# Editing a nanobody against a ChsH2 OB-fold protein

The starting design is a 120-residue nanobody modelled against a ChsH2 C-terminal OB-fold domain-containing protein from Terriglobia, with its CDR3 loop lying across the target's strands. Nothing was assayed: every structure and every effect on binding is a model's prediction.

Target sequence, possibly one domain of the protein: MTGTVYTETTIYSPPEAFAGEAPYQLAIIHLDSGIRLTARIHGDPVRIGDRVALDEVHNSIHYFRKANLEVSHEHDPPRD

Starting nanobody: EVQLVESGGGLVQAGGSLRLSCAASGFTISNALGTWYRQAPGKEREWVAAIDIDGKTNYADSVKGRFTISRDNSKNTVYLQMNSLKPEDTAVYYCNVIVILSDGRLGEYWGQGTQVTVSS

Computed backbone of the complex, before any changes:
């Protein structure tokens, strides 16, 4: 399940009941199927237009991560 | 400021029904995703049901066929009709709304929660 980030925002100060979950990034994903899906982002932050893939569904929340652009083997050196 | 106010929780016998309401002020829910979550003591928060901006609904398998999410845009309110309630449905139910703001960013809002207790 893959798509493109339609819009996003980072939540720094959620309600007190959920403060331990911050910060997290919300996104609307335009799936390649044509459907829009609201998701949270795992890993590196995303920007509008980034390609993303479903990472996991936890507690019925969809988590997406940046699509891995280099799938054959790593030609670039690791970076921090 | 945006407010979400949940109501309709309470104590009910197994097999009974409740209708939860999530009334929004400060924004229009017709341009928003509405979601119900629940959390029982000592458990992780569980997604229950969602209604998207196009009115499409989705349900967790544990509630499918028993719960119905709906939206009344004229009342700016999201509802959760809960039928055939079981003791396992006992939890605090939270309304969550995600809206596309005028600048194109997302706003996320939560209600304070409403207790549902299902006795056997």
């Amino acid at each position: 399940m893959t798509g493109t980030v339609y819009t996003e925002t980072t939540i720094y100060s959620p309600p007190e009941a959920f403060a331990g979950e911050a910060p997290y990034q919300l996104a609307i994903i335009h799936l390649d199927s044509g459907i829009r899906l609201t998701a949270r982002i795992h890993g590196d932050p995303v920007r509008i237009g980034d390609r993303v893939a479903l990472d996991e569904v936890h507690n019925s929340i969809h988590y997406f991560r940046k699509a891995n652009l280099e799938v054959s083997h790593e030609h670039d050196p690791p970076r921090d | 400021e945006v407010q979400l106010v949940e109501s309709g929780g309470g104590l009910v016998q197994a097999g009974g029904s409740l209708r939860l309401s999530c009334a929004a002020s400060g924004f229009t829910i017709s341009n928003a995703l509405g979601t119900w979550y629940r959390q029982a003591p000592g458990k992780e928060r569980e997604w229950v049901a969602a209604i998207d901006i196009d009115g499409k609904t989705n349900y967790a398998d544990s509630v499918k066929g028993r719960f119905t999410i709906s939206r009344d845009n004229s009342k700016n309110t999201v509802y959760l009709q809960m039928n055939s309630l079981k003791p396992e449905d006992t939890a605090v139910y939270y309304c969550n709304v995600i809206v596309i703001l005028s600048d194109g960013r997302l706003g996320e809002y939560w209600g304070q929660g409403t207790q549902v207790t299902v006795s056997s």

Numbering runs sequentially along each chain, without an antibody scheme. In CDR3, Ile98, Ile100 and Leu106 cover a largely nonpolar target patch around Leu26, Ala27 and Ile28, while the Gly104 backbone hydrogen-bonds to target Thr7. Leu33 of CDR1 meets target Thr38, and framework residues Arg45, Tyr94 and Trp110 gather around target Phe18. Each variant edits the nanobody and is compared with the working design, meaning the best so far.

1. Ile53 of CDR2 only grazes target Arg36. Does changing Ile53 to Pro tend to improve or spoil predicted binding? It tends to spoil it, and the starting design stays. The variant has no reliable pose. With so little side-chain contact to lose, the likelier cause is the backbone: proline restricts its angles and removes an amide hydrogen, which may distort CDR2.

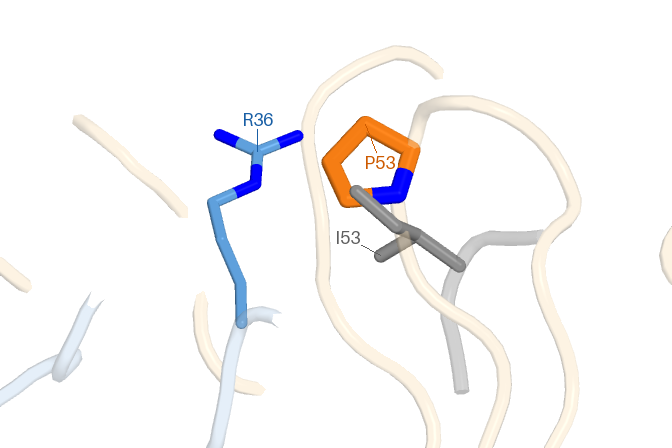
Ile53 to Pro near target Arg36, with the old side chain gray, the new one orange and target residues blue. The close-ups each come from a single predicted structure, whose polar contacts are dashed; the description keeps to bonds found in a majority of the models.

2. Glu108 of CDR3 hydrogen-bonds to target Tyr24 and rests against that ring and Leu26. True or false: Glu108 to Phe changes predicted binding very little. False; it deteriorates, and the edit is dropped. The model cannot place this variant with confidence. Phenylalanine cannot supply the hydrogen bond, and its rigid ring may fit poorly where a flexible side chain lay.

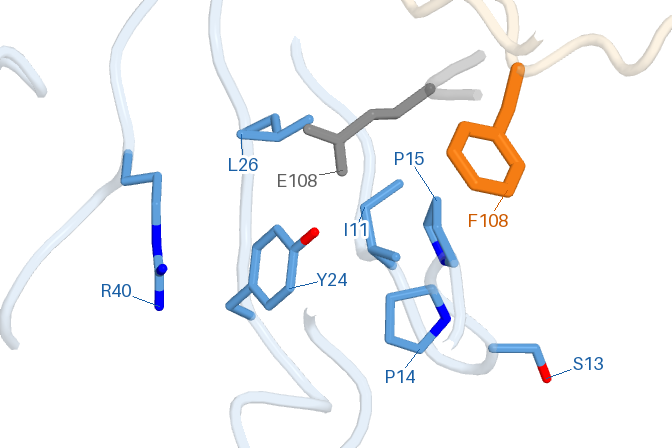
Glu108 to Phe among target residues including Tyr24, Leu26 and Arg40.

3. This variant combines Leu33 to Val, Asn58 to Asp, Ile98 to Val and Arg105 to Lys. Leu33 touches target Thr38, Asn58 has no steady partner, Ile98 touches Leu26 and Thr38, and Arg105 skims Thr7, Glu8 and Thr9. Is the set likely to hurt the interaction? No, it is predicted to help greatly, and all four edits enter the working design. Val33 now meets target Ile28, Val98 adds Ile28 to its partners, Lys105 settles against Thr9, and Asp58 brushes Ile35. In the framework, Tyr37 replaces Trp47 against target Ser60, and Arg45 hydrogen-bonds to Ser60 and the Asn59 backbone. The nanobody's Glu108 stops leaning on target Tyr24. The smaller valines may let the nonpolar surfaces seat more closely, but no single edit can be credited.

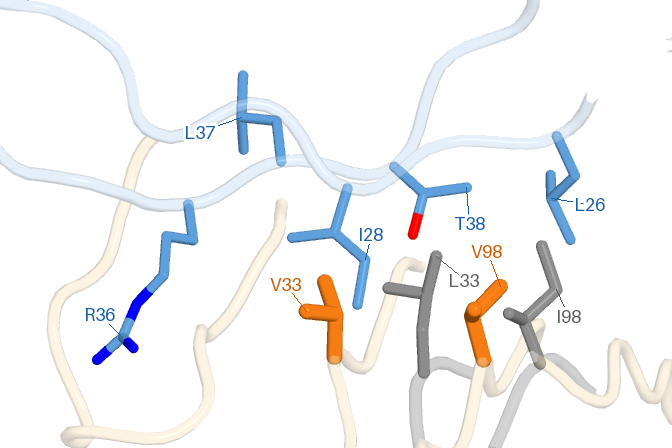
Ile98 to Val and Leu33 to Val beside target Leu26, Ile28 and Thr38.

4. Asp103 of CDR3 has no steady contact with the target. Is predicted binding lower or higher after Asp103 to Gly? Neither; it is essentially the same, so aspartate stays. Glycine finds no partner either, suggesting that this side chain contributes little to the interface.

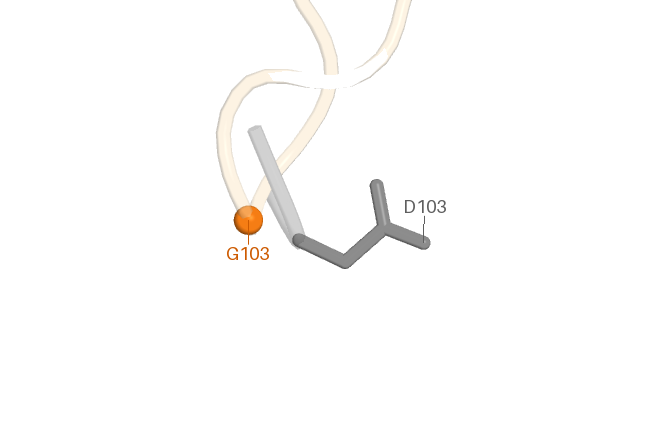
Asp103 to Gly, with no target residue close enough to draw.

5. Ile53 now lightly touches target Tyr6 and Arg36. What does Ile53 to Thr do to complex formation? It is predicted to leave it about unchanged, and isoleucine is kept. Thr53 hydrogen-bonds to target Arg36, but the nanobody's Arg45, Lys56 and Trp110 lose their contacts with target Phe18, Ile35 and Pro15, respectively. Gain and losses may cancel. Tolerance of threonine also fits the idea that proline's problem is its backbone.

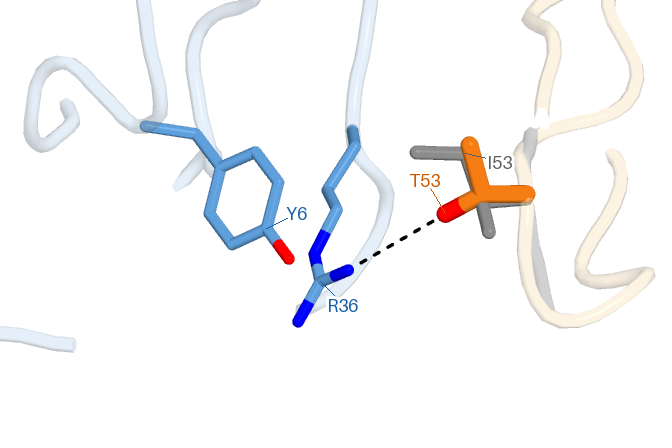
Ile53 to Thr beside target Tyr6 and Arg36.

6. Asp52 of CDR2 lies against target Ile35 and Arg36, forming a salt bridge with Arg36 and a hydrogen bond to its backbone. True or false: the Asp52 to Gln variant would outperform the working design. False; it is predicted to bind far worse and is discarded. No dependable pose emerges. Glutamine is neutral and longer, so it gives up the salt bridge and probably misplaces the hydrogen bond.

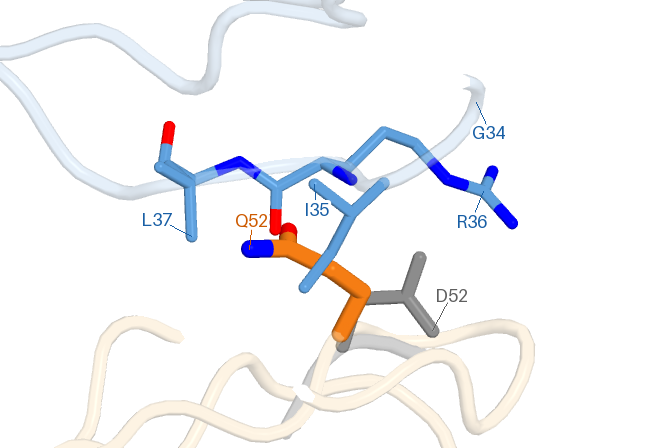
Asp52 to Gln, overlaid on the working design's pose, with target Gly34, Ile35, Arg36 and Leu37.

7. Here Asp52 to Glu joins Asp54 to Glu, Asn96 to Ser and Leu106 to Ile. Both aspartates form salt bridges with target Arg36, and Asn96 grazes Thr38. Leu106 spans target Thr7 to Thr9 and Leu26 to Ile28, with a backbone hydrogen bond to Thr9. Do these edits tend to improve or spoil predicted binding? They spoil it badly, and none is kept. The pose becomes uncertain although every charge is preserved. Longer acids may overshoot Arg36, or isoleucine's branch near the backbone may disturb the fit at position 106; the variant cannot separate these possibilities.

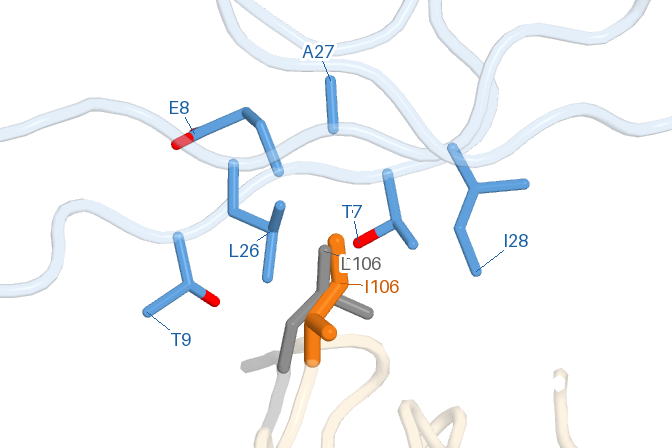
Leu106 to Ile against target Thr7 to Thr9 and Leu26 to Ile28.

8. Asp54 of CDR2 pairs its charge with target Arg36. True or false: Asp54 to Gly changes predicted binding very little. False; binding deteriorates, so aspartate remains. Gly54 makes only faint contact with Arg36. Losing the salt bridge is the likely cost, and glycine may also loosen the loop.

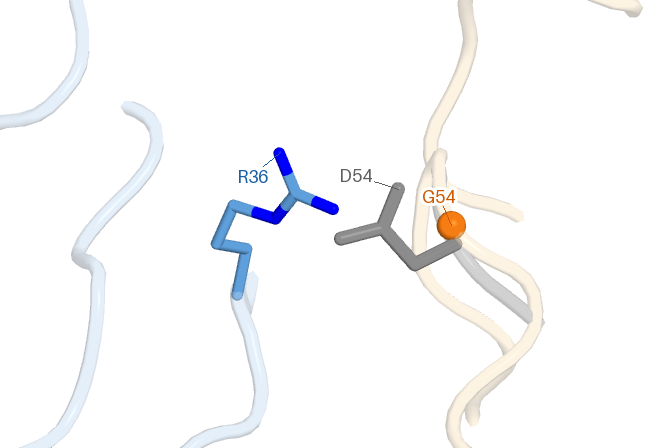
Asp54 to Gly beside target Arg36.

9. This variant carries Asp52 to Glu, Asp58 to Ser, Val98 to Thr and Gly104 to Ser. Asp52 grips target Arg36, Asp58 brushes Ile35, Val98 contacts Leu26, Ile28 and Thr38, and the Gly104 backbone bonds to Thr7. Is the combination likely to hurt the interaction? Yes, the predicted loss is large, and the working design stands. The model finds no convincing placement. Glu52 is again a suspect, though a threonine hydroxyl against the nonpolar patch could also be costly.

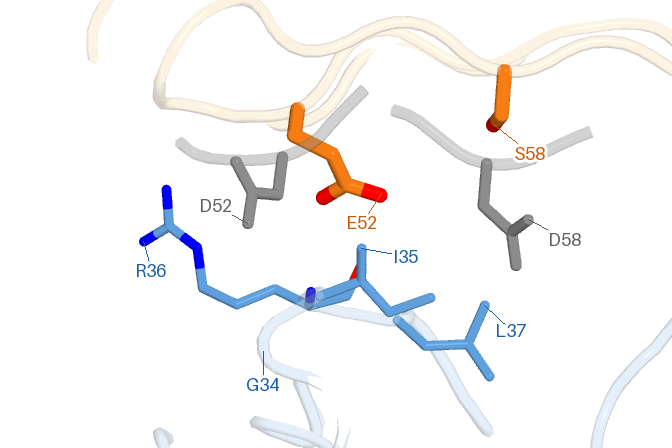
Asp52 to Glu and Asp58 to Ser, with target Gly34 to Leu37.

10. The edits are Asp52 to Ala, Ile53 to Gln, Thr57 to Leu and Gly104 to His. Asp52 holds target Arg36, Ile53 skims Tyr6 and Arg36, Thr57 skims Ile35, and Gly104 bonds to Thr7. Is predicted binding lower or higher afterwards? Much lower, and all four are dropped. No trustworthy pose remains. Alanine removes the carboxylate at position 52, which could be explanation enough, but histidine might also crowd the target near Thr7.

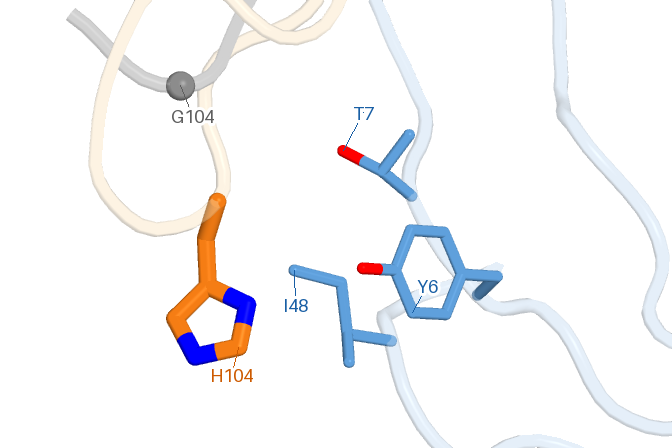
Gly104 to His near target Tyr6, Thr7 and Ile48.

11. Lys105 of CDR3 rests against target Thr9. How does Lys105 to Arg, restoring the starting residue, affect complex formation? It is predicted to make little difference, so lysine stays. Arginine also meets Thr9, while the nanobody's Arg45 and Trp110 lose touch with target Phe18 and Pro15. Either long, basic side chain seems to serve, suggesting that the gain in variant 3 comes mainly from its other edits.

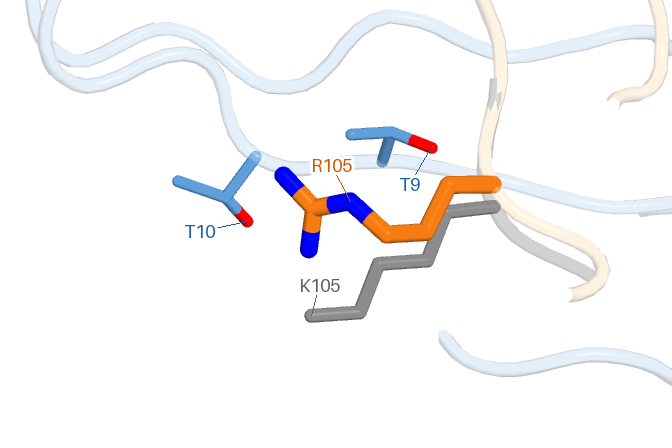
Lys105 to Arg beside target Thr9 and Thr10.

12. Gly107 of CDR3 has no steady target partner. True or false: the Gly107 to Leu variant would outperform the working design. True; it is predicted to bind better and becomes the working design. Leu107 has no steady partner either, although the nanobody's Ile53 now sits more firmly against target Tyr6. Contacts at the edited position do not explain the gain. Replacing flexible glycine may steady the loop beside Leu106.

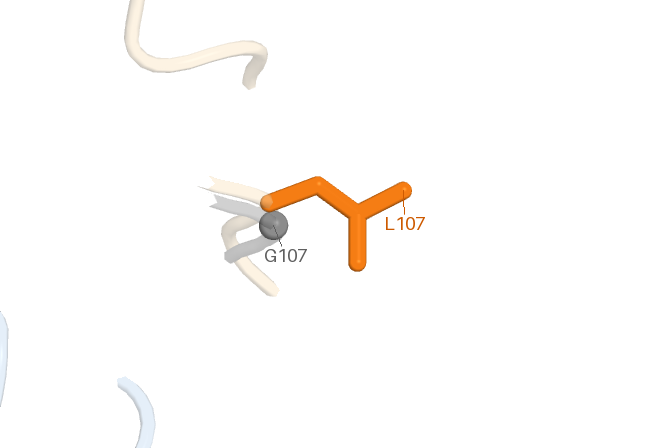
Gly107 to Leu, with no target residue near enough to show.

13. Asp52 to Glu comes with Ile53 to Val, Thr57 to Pro and Gly104 to His. Asp52 engages target Ile35 and Arg36, Ile53 meets Tyr6 and Arg36, Thr57 grazes Ile35, and Gly104 bonds to Thr7. Does the set tend to improve or spoil predicted binding? It spoils it severely and is set aside. The variant lacks a credible pose. Glu52 is the recurring suspect, but it never appears alone, and proline or histidine could add strain.

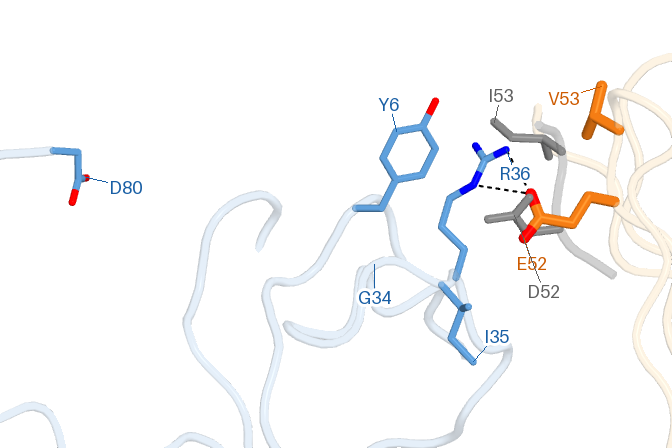
Asp52 to Glu and Ile53 to Val near target Tyr6, Ile35 and Arg36.

14. Gly104 hydrogen-bonds to target Thr7 through its backbone. True or false: Gly104 to Ala changes predicted binding very little. True, and glycine is retained. Ala104 makes the same bond, so there appears to be room for a methyl group. Whether serine or histidine would fit on its own remains open.

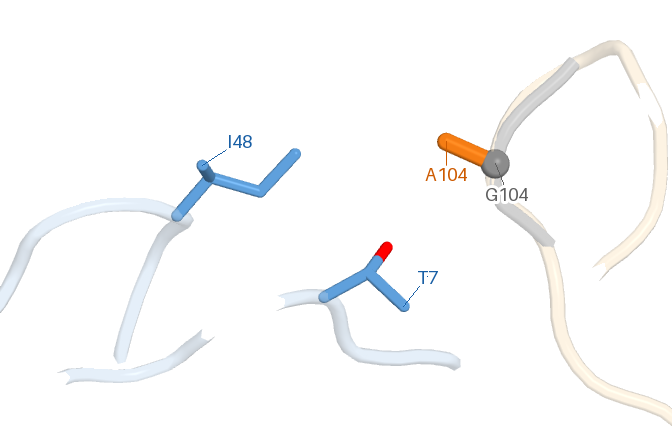
Gly104 to Ala near target Thr7 and Ile48.

15. Asp52 touches target Ile35 and holds both the side chain and backbone of Arg36. Is Asp52 to His likely to hurt the interaction? Yes, it is predicted to hurt greatly, and aspartate stays. The model no longer settles on a pose. Histidine is bulkier and lacks the negative charge, so, like glutamine, it probably cannot reproduce that grip.

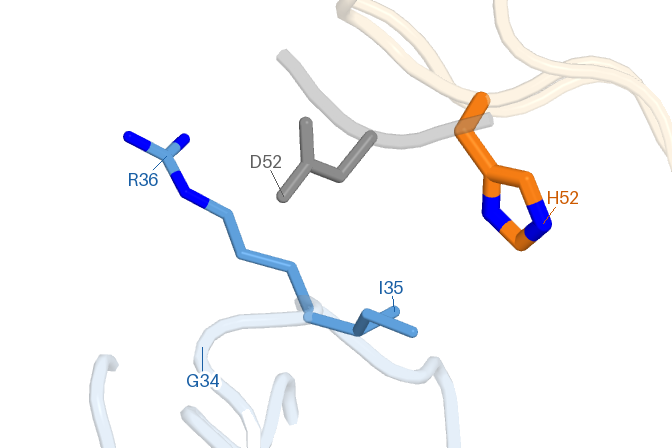
Asp52 to His beside target Gly34, Ile35 and Arg36.

16. Asp54 forms a salt bridge with target Arg36. Is predicted binding lower or higher after Asp54 to Glu? Neither, to any clear degree, and the edit is not adopted. Glu54 keeps the bridge. Set beside the glycine result, this suggests that charge matters more than length here, and that Glu54 is an unlikely cause of the loss in variant 7.

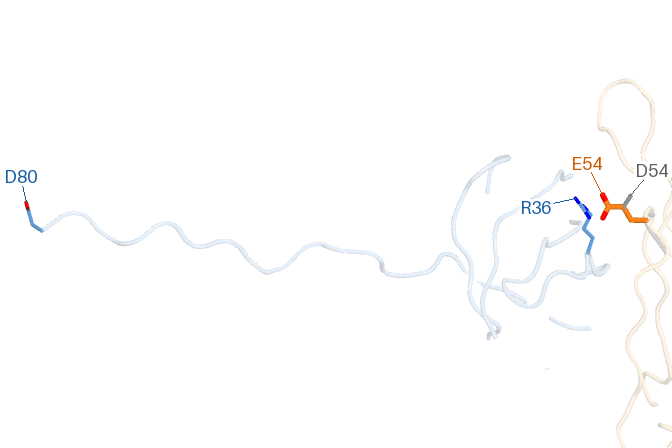
Asp54 to Glu with target Arg36 and Asp80.

17. With Leu107 in place, Lys105 only brushes target Thr9. What does Lys105 to Arg do to complex formation now? It is predicted to leave it essentially unaffected, and lysine remains. Arginine's contact with Thr9 is just as light, consistent with a peripheral position that accepts either residue.

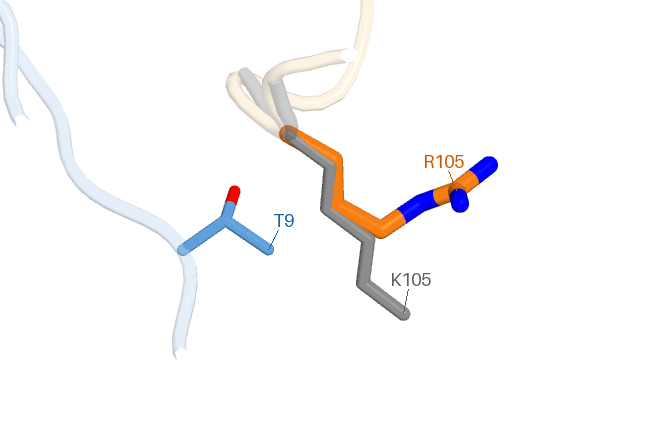
Lys105 to Arg near target Thr9.

18. This variant joins Val33 to Gln, Asp52 to Asn, Lys56 to Leu and Leu106 to Met. Val33 touches target Ile28, Asp52 holds Arg36, Lys56 lies against Ile35, and Leu106 spans the Thr7 and Leu26 strands. True or false: it would outperform the working design. False; it is predicted to fall far short and is dropped. Its placement is unresolved. Asparagine keeps aspartate's size but loses its charge, and glutamine brings a polar group toward Ile28. Either could be costly, but the four edits cannot be disentangled.

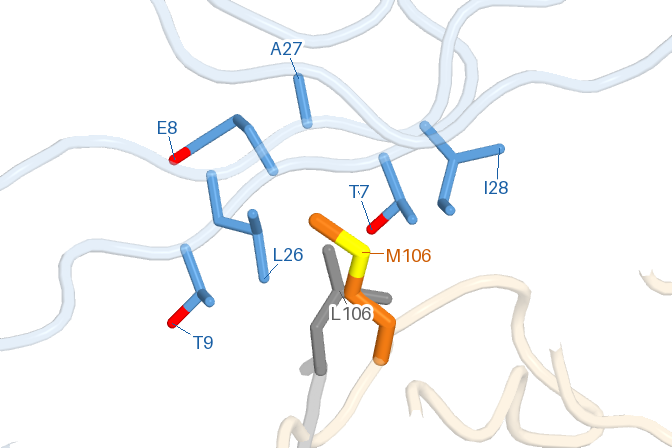
Leu106 to Met against target Thr7 to Thr9 and Leu26 to Ile28.

The best design overall is variant 12, carrying Leu33 to Val, Asn58 to Asp, Ile98 to Val, Arg105 to Lys and Gly107 to Leu. It is predicted to bind far better than the start, with a confidently modelled interface.

Final nanobody: EVQLVESGGGLVQAGGSLRLSCAASGFTISNAVGTWYRQAPGKEREWVAAIDIDGKTDYADSVKGRFTISRDNSKNTVYLQMNSLKPEDTAVYYCNVVVILSDGKLLEYWGQGTQVTVSS

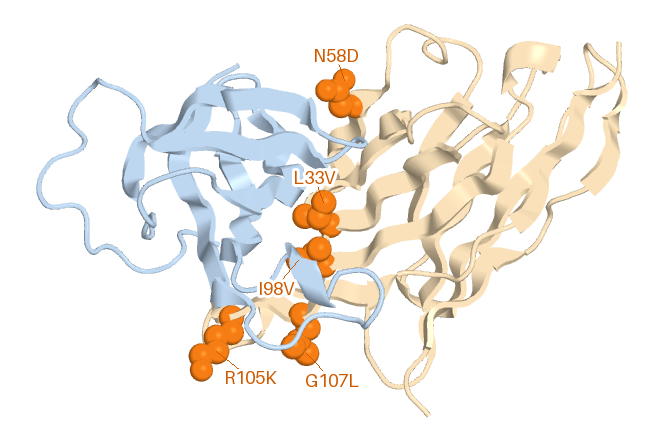
The whole final complex, with the target pale blue, the nanobody pale orange and side chains that differ from the start as orange spheres.

The predictions favor a binder that meets target Arg36 with acidic side chains. Position 52 appears to need aspartate, since every variant replacing it fares far worse, though only glutamine and histidine are tried alone. Position 54 accepts aspartate or glutamate.

They also favor aliphatic cover for the target patch around Leu26 and Ile28, supplied by Val33, Val98, Ile100 and Leu106, although none of these is tested singly. The backbones at 104 and 106 hydrogen-bond to target Thr7 and Thr9, with glycine or alanine serving at 104. Framework residues Tyr37, Arg45, Trp47 and Trp110 extend the modelled interface over target Phe18 and Ser60 to His62, and leucine is preferred to glycine at 107 despite making no steady contact. Positions 103 and 105 tolerate the changes tried. The edits to avoid, on these predictions, are replacing Asp52, removing the acid at 54, and putting proline at 53 or phenylalanine at 108.